A binder for this site has to cover nonpolar side chains on a helical stretch and a neighboring strand while accommodating the charged and polar groups among them. Burying hydrocarbon is favorable, but stripping water from an unpartnered charge is costly. The target is a transcriptional coactivator p15 (PC4) C-terminal domain-containing protein from unclassified Elusimicrobiota, and the binder is a nanobody.

Target: MPNGRREMTQDVLLVLNKEETGKSQYILRVVSWNKQKPKLEKRAFWKKEGEDEMKMSKIVGLNSNDIKIIIEKQEDILKALTQ

Starting nanobody: EVQLVESGGGLVQPGRSLTLSCAASGFTVSTSNMGWYRQAPGKQRELVALIVDDVTAYADSVKGRFTISRDNAKNSIYLQMNSLRPEDTALYYCAKFIDDDISGIFSDDNYWGQGTQVTVSS

This is the structural model for those sequences.
């Protein structure tokens, strides 16, 4: 049984894209932190082999593909932001 | 105080071009994330073009026809609109995002101009 602690809750409402580079996974998503209003974010996560838990990391900047996805999916994003 | 003033709208025939301007004061355009939006009567406000850091992107409905740009000397952004169609008829707004992250793209709390009307009609 894994022994871990969670300091925050997150409800992922929409995943728009995932990019993997080495040990990191970059996710463009709509998420609610601690049951607060949903936000659009891009965040990097570390993958640790052999574990289910991803470590939380910082918000990261957008590349041109991210912005293209955001505009293409603006209706779905707005729906997720308003639930 | 942040202010945005759009200009350059008008009545034009299909196939023609317009250049919209957004003159900014109270902040520096060169270091700000901004966008152009439009709202047609009875429709939701639609994101048209973004300039985020040094990356630009466009809605599929305007890609290849519209170009967003900065003019740092005039502290302004522009929307060059080519090959206009009746579907482009709308009130056009520029916005400065209140936070300089992506959460501002869909925020009603951004800094908005009052808009400039573009009407494309035969």
């Amino acid at each position: 049984m894994p022994n871990g602690r969670r300091e925050m809750t997150q409800d992922v409402l929409l995943v728009l894209n995932k990019e993997e580079t080495g040990k990191s996974q970059y996710i463009l998503r709509v998420v609610s932190w601690n049951k607060q209003k949903p936000k659009l974010e891009k965040r990097a996560f570390w993958k640790k082999e052999g574990e289910d838990e991803m470590k939380m990391s910082k918000i990261v900047g957008l590349n041109s593909n991210d912005i293209k996805i955001i505009i293409e999916k603006q209706e779905d994003i707005l729906k997720a932001l308003t639930q | 105080e942040v202010q945005l003033v759009e200009s350059g709208g008008g009545l034009v025939q299909p196939g023609r071009s317009l250049t919209l301007s957004c003159a900014a004061s109270g902040f520096t355009v060169s270091t700000s994330n901004m966008g152009w939006y439009r709202q047609a009567p009875g429709k939701q406000r639609e994101l048209v073009a973004l300039i985020v850091d040094d990356v630009t992107a466009y809605a599929d409905s305007v890609k290849g026809r519209f170009t967003i740009s900065r003019d740092n000397a005039k502290n302004s952004i522009y929307l060059q609109m080519n090959s206009l169609r009746p579907e482009d008829t709308a009130l056009y707004y520029c916005a400065k995002f209140i936070d300089d992250d992506i959460s501002g793209i869909f925020s009603d709390d951004n800094y908005w101009g009052q808009g400039t009307q573009v009407t494309v009609s035969s």

Every structure and binding outcome here is a computed prediction, not a measurement. Numbering runs sequentially along each chain, without an antibody scheme, and residues are the nanobody's unless marked as the target's. Each mutant is built from, and compared with, the best design so far, called the baseline.

We begin in CDR2 with V55->L, where valine rests against target S64 and I67. The predicted effect on binding is strongly favorable, and this mutant becomes the baseline. Leucine keeps both contacts and adds target N63, although L50 leaves target I67. Its longer reach probably covers the start of the helix better.

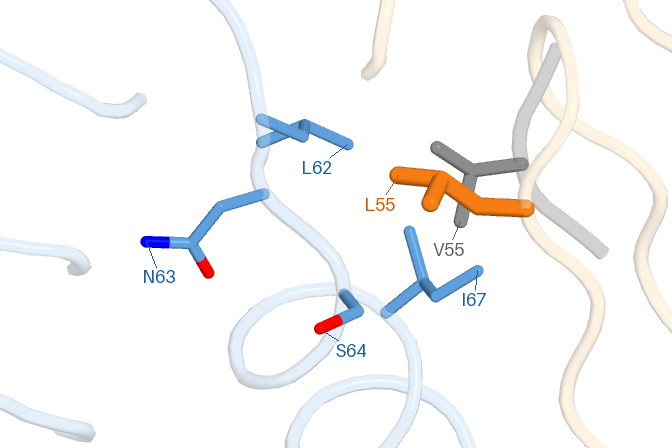
V55->L beside target L62, N63, S64 and I67, with the old side chain gray, the new one orange and target residues blue. Each close-up shows one of several predicted models, with close polar atoms joined by dashes; the text goes by what most predictions agree on, which may be fewer bonds.

D100->N removes a charge from a CDR3 residue with no lasting target contact. Under this edit, predicted affinity holds about steady, and the baseline stays. Asparagine finds no partner either, which may explain the indifference.

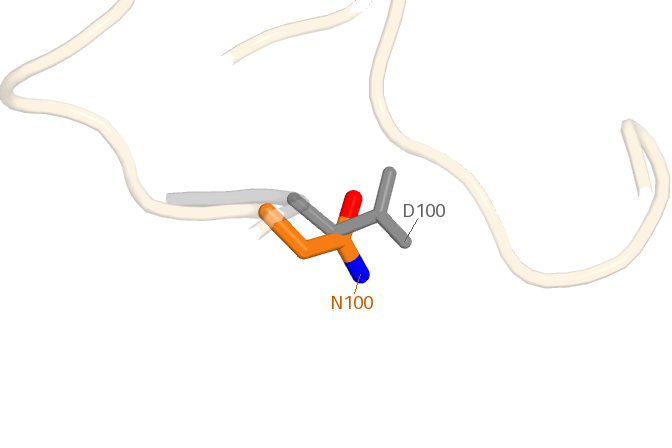
D100->N, with no target residue near enough to draw.

I102->V and F106->L shrink two CDR3 side chains. I102 touches target L40, E41 and L62, while F106 spans target L40, I70, Q74, I77, L78 and L81. What the pair does to modelled binding is weaken it. Valine retains its neighbors, but leucine keeps only target Q74 and I77. Losing the broad ring is the likelier cause, though neither edit is tested alone.

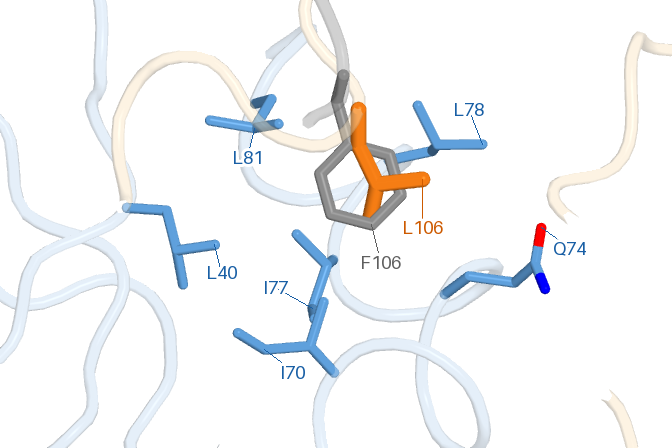
F106->L among target L40, I70, Q74, I77, L78 and L81.

F97->V replaces a CDR3 ring that has no consistent contact with the target. Engineered into the baseline, it loosens predicted binding. Valine makes no contact either, but F106 loses target L78, A59 loses target I71, and S103 gains a hydrogen bond to the backbone of target L40. Position 97 may therefore help set how the loop sits.

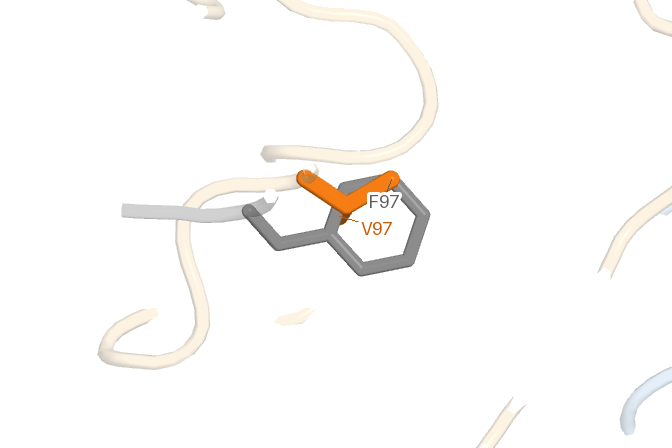
F97->V, with no target residue within drawing range.

L55->I moves a branch point beside target N63, S64 and I67, and I105->V shortens a CDR3 side chain lying on target I70. In the prediction, the change seems to hurt badly. I55 has the same partners as leucine, whereas V105 only grazes target I70. Poorer shape at 55 or shorter reach at 105 could be responsible.

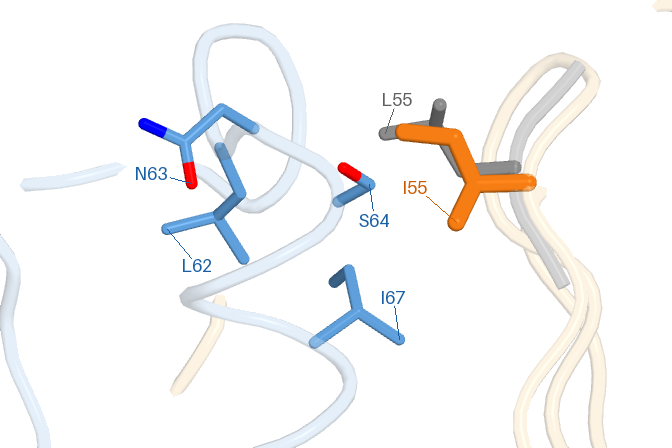
L55->I beside target L62, N63, S64 and I67.

V52->W enlarges a CDR2 contact with target I67, while L55->Q puts an amide where leucine covers target N63, S64 and I67. Predicted affinity afterward is greatly reduced. Tryptophan still meets target I67, and glutamine hydrogen bonds to target S64 but gives up leucine's packing. That bond may be a poor trade, or the indole may crowd its neighbors.

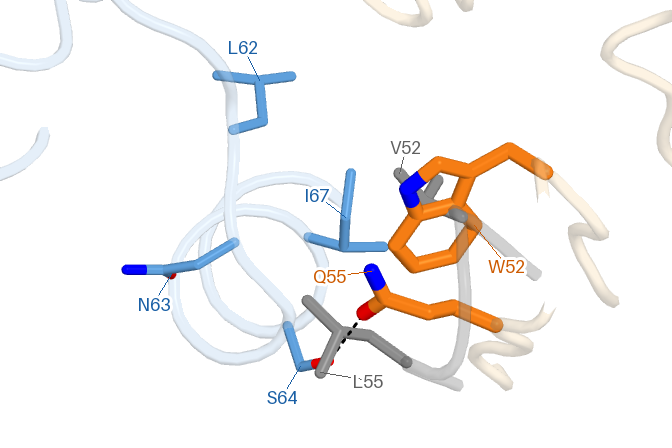
L55->Q and V52->W near target L62, N63, S64 and I67.

A57->L adds bulk in CDR2 against target I67 and K68, and I102->R brings charge to the contact with target L40, E41 and L62. Evaluated for binding, the pair gets a strongly unfavorable prediction. The nanobody can no longer be placed reliably, so crowding and buried charge are only guesses at the cause.

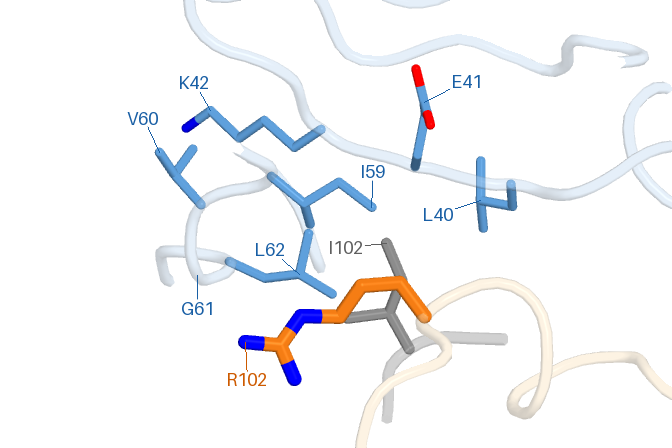
I102->R near target L40, E41, K42 and I59 through L62.

A57->G removes the methyl group that touches target I67 and K68. Under this edit, computed affinity is roughly level, and alanine stays. Glycine only brushes the helix and A59 loses target I71, but L50 settles onto target I67 and I71, perhaps compensating.

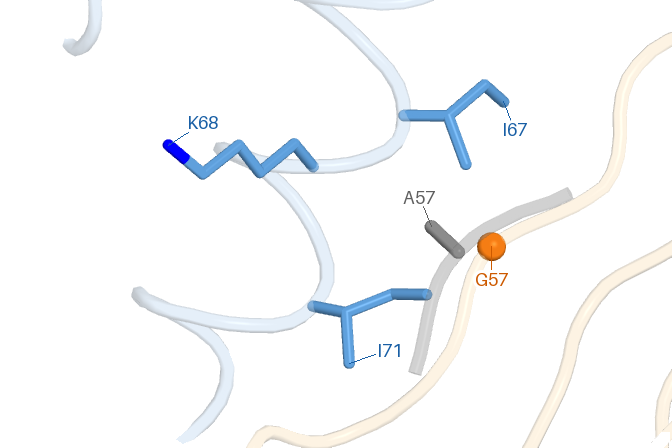
A57->G beside target I67, K68 and I71.

L50->Y and Y58->N alter CDR2 residues that lightly touch target I67 and I71, respectively. Their expected effect is to weaken binding severely. No dependable arrangement of the complex emerges, and such slight original contacts do not explain the loss.

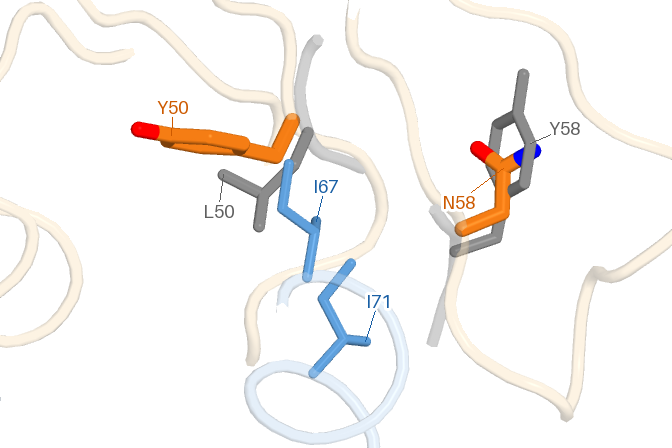
L50->Y and Y58->N near target I67 and I71.

L55->Y puts a ring at the contact with target N63, S64 and I67, and S103->F adds another where CDR3 skims target L40. Built into the baseline, they greatly loosen modelled binding. The binding geometry becomes uncertain, possibly because one or both rings lack room.

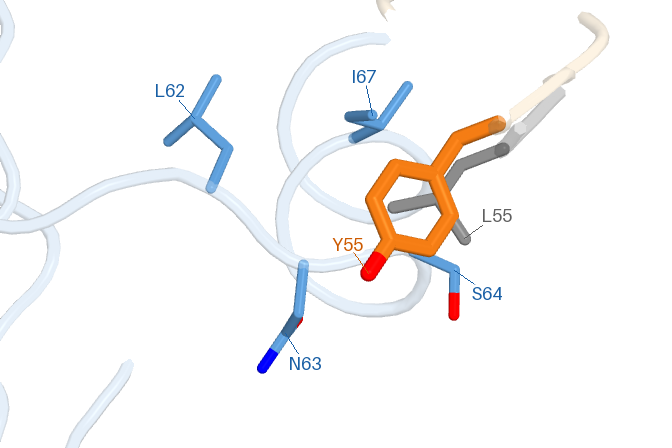
L55->Y beside target L62, N63, S64 and I67.

A57->I and Y58->W enlarge adjacent residues, the first resting on target I67 and K68, the second just reaching target I71. The change seems to hurt predicted binding a great deal, leaving no trustworthy placement. Both mutants with a bulky residue at 57 fare poorly, suggesting limited space, though each carries another edit.

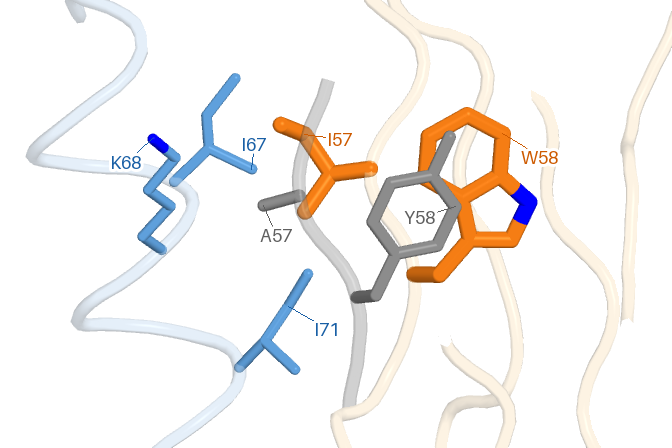
A57->I and Y58->W near target I67, K68 and I71.

Y58->W now comes alone, at that marginal contact with target I71. Predicted affinity after the edit is reduced. Tryptophan touches just as lightly, so contacts offer no explanation. The loss is smaller than with the pair, implying that A57->I adds damage of its own.

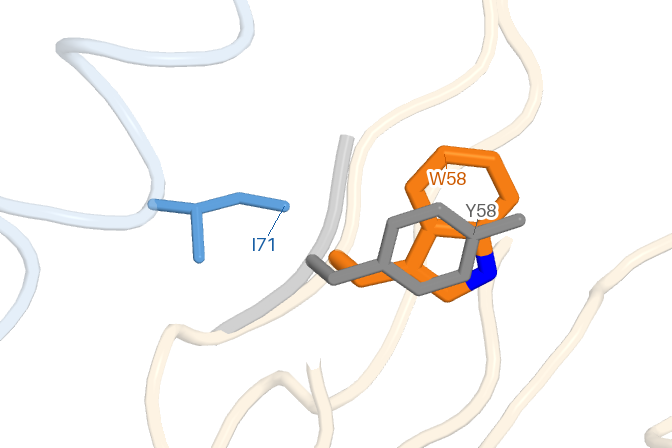
Y58->W beside target I71.

I102->Y substitutes an aromatic ring for the branched chain on target L40, E41 and L62. The computed call on binding is unfavorable. Tyrosine holds only target L62, and F106 loses target L78, although S103 gains a hydrogen bond to the target backbone. A flat ring probably fits against the strand less well than isoleucine.

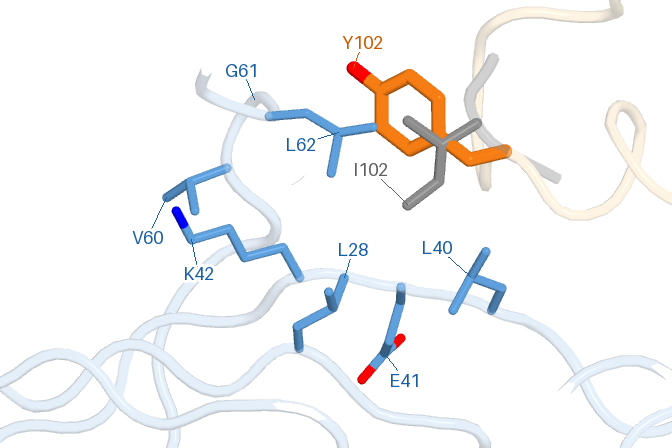
I102->Y among target residues including L28, L40, E41 and L62.

T56->P changes a CDR2 residue in glancing contact with target I67. Under this edit, expected affinity goes down sharply. Proline makes no stable contact, and L55, A57 and A59 lose target S64, K68 and I71, respectively. Because proline restricts the backbone and lacks an amide hydrogen, it plausibly distorts the whole segment.

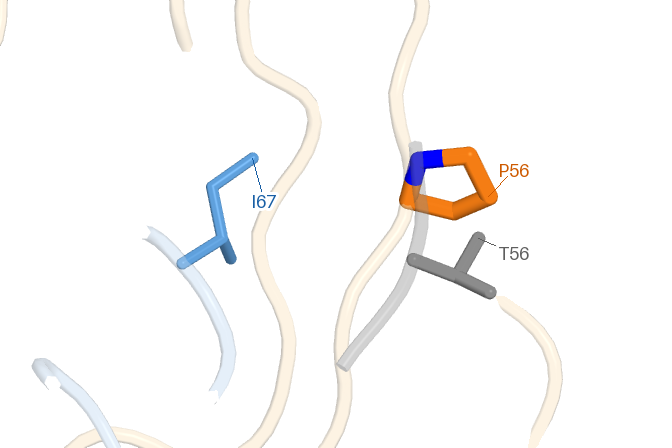
T56->P beside target I67.

L55->I and I102->L swap isomers, the first against target N63, S64 and I67, the second against target L40, E41 and L62. What this does to predicted binding is weaken it greatly. Both positions keep their partners, so those contacts do not explain it. L55->I is common to two large losses, hinting that branching next to the backbone fits poorly there.

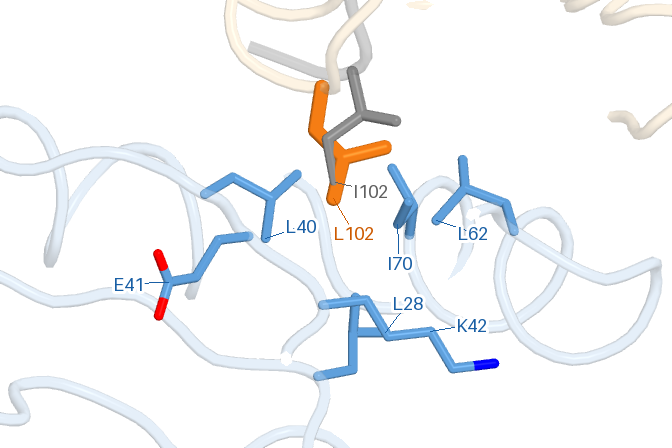
I102->L among target L28, L40, E41, K42, L62 and I70.

A57->G, which trims the contact with target I67 and K68, returns with I98->R and G104->Y, at CDR3 positions lacking persistent target contacts. Engineered in together, they tighten predicted binding, and this mutant becomes the baseline. Neither R98 nor Y104 engages the target steadily, but N33 and V52 now reach target I59, and L50 replaces A59 on target I71. Since A57->G alone is neutral, the CDR3 edits probably contribute, perhaps by reshaping the loop.

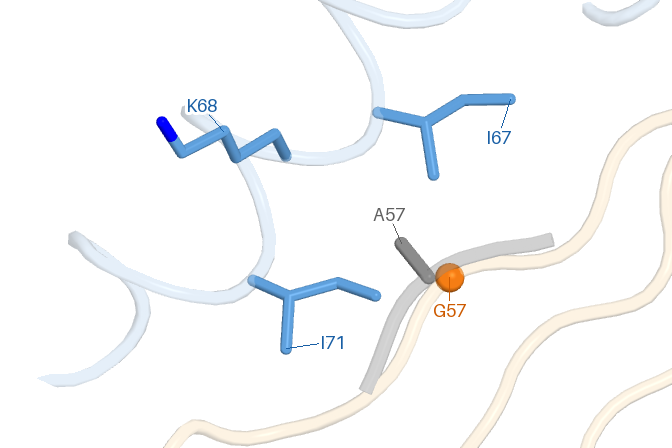
A57->G near target I67, K68 and I71.

F97->I and D100->N alter residues that do meet the target in this baseline. F97 lies on target I59, while D100 forms a salt bridge with target K58 and a backbone hydrogen bond with target I59. The change seems to help modelled binding, and both edits join the baseline. Neither new residue holds a contact, and N33 and V52 leave target I59. The contacts do not account for the gain, which might arise within the loop.

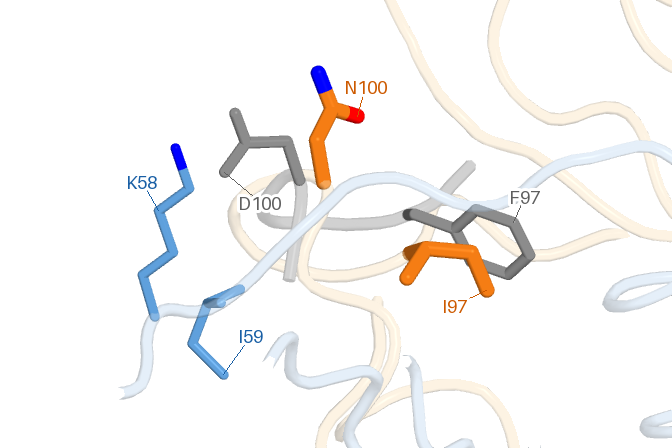
D100->N and F97->I near target K58 and I59.

L55->V, T56->S and S103->F change the leucine on target N63, S64 and I67, the threonine grazing target I67, and a serine that now rests on target K39. Computed affinity after these edits is much reduced. S56 and F103 keep the same partners, but valine loses target N63. This agrees with the earlier advantage of leucine over valine, although the other edits may share the blame.

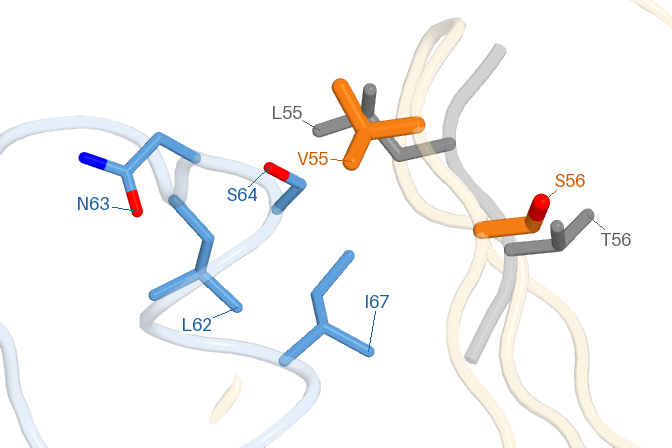
L55->V and T56->S beside target L62, N63, S64 and I67.

The best design overall carries V55->L, A57->G, F97->I, I98->R, D100->N and G104->Y. It is predicted to bind far better than the start, with a confidently modelled interface.

Final nanobody: EVQLVESGGGLVQPGRSLTLSCAASGFTVSTSNMGWYRQAPGKQRELVALIVDDLTGYADSVKGRFTISRDNAKNSIYLQMNSLRPEDTALYYCAKIRDNDISYIFSDDNYWGQGTQVTVSS

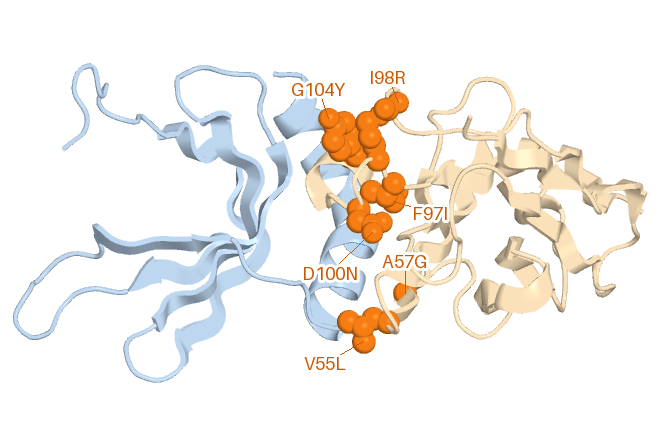
The final complex, with the target pale blue, the nanobody pale orange and side chains that differ from the start as orange spheres.

For this target, the predictions favor a closely fitted nonpolar surface. L50, V52 and L55 gather on target I67, while framework L47 covers target I71 and makes a backbone hydrogen bond to target Q74. Leucine at 55, long enough to reach target N63, is the best-supported single choice. In CDR3, they favor isoleucine at 102 against target L40, E41 and L62, isoleucine at 105 on target I70, and a broad phenylalanine ring at 106 across target I70, Q74, I77, L78 and L81, though the evidence at 105 and 106 comes from paired edits.

The predictions also favor a small residue at 57 and, as a group, I97, R98, N100 and Y104, which seem to act indirectly. They argue against proline at 56, tryptophan at 58, valine at 97 and tyrosine at 102. Combined edits further caution against shrinking the CDR3 contact residues or putting polar, aromatic or beta-branched side chains at 55. Shape appears to matter as much as hydrophobicity here, since even exchanging leucine and isoleucine can carry a large predicted cost.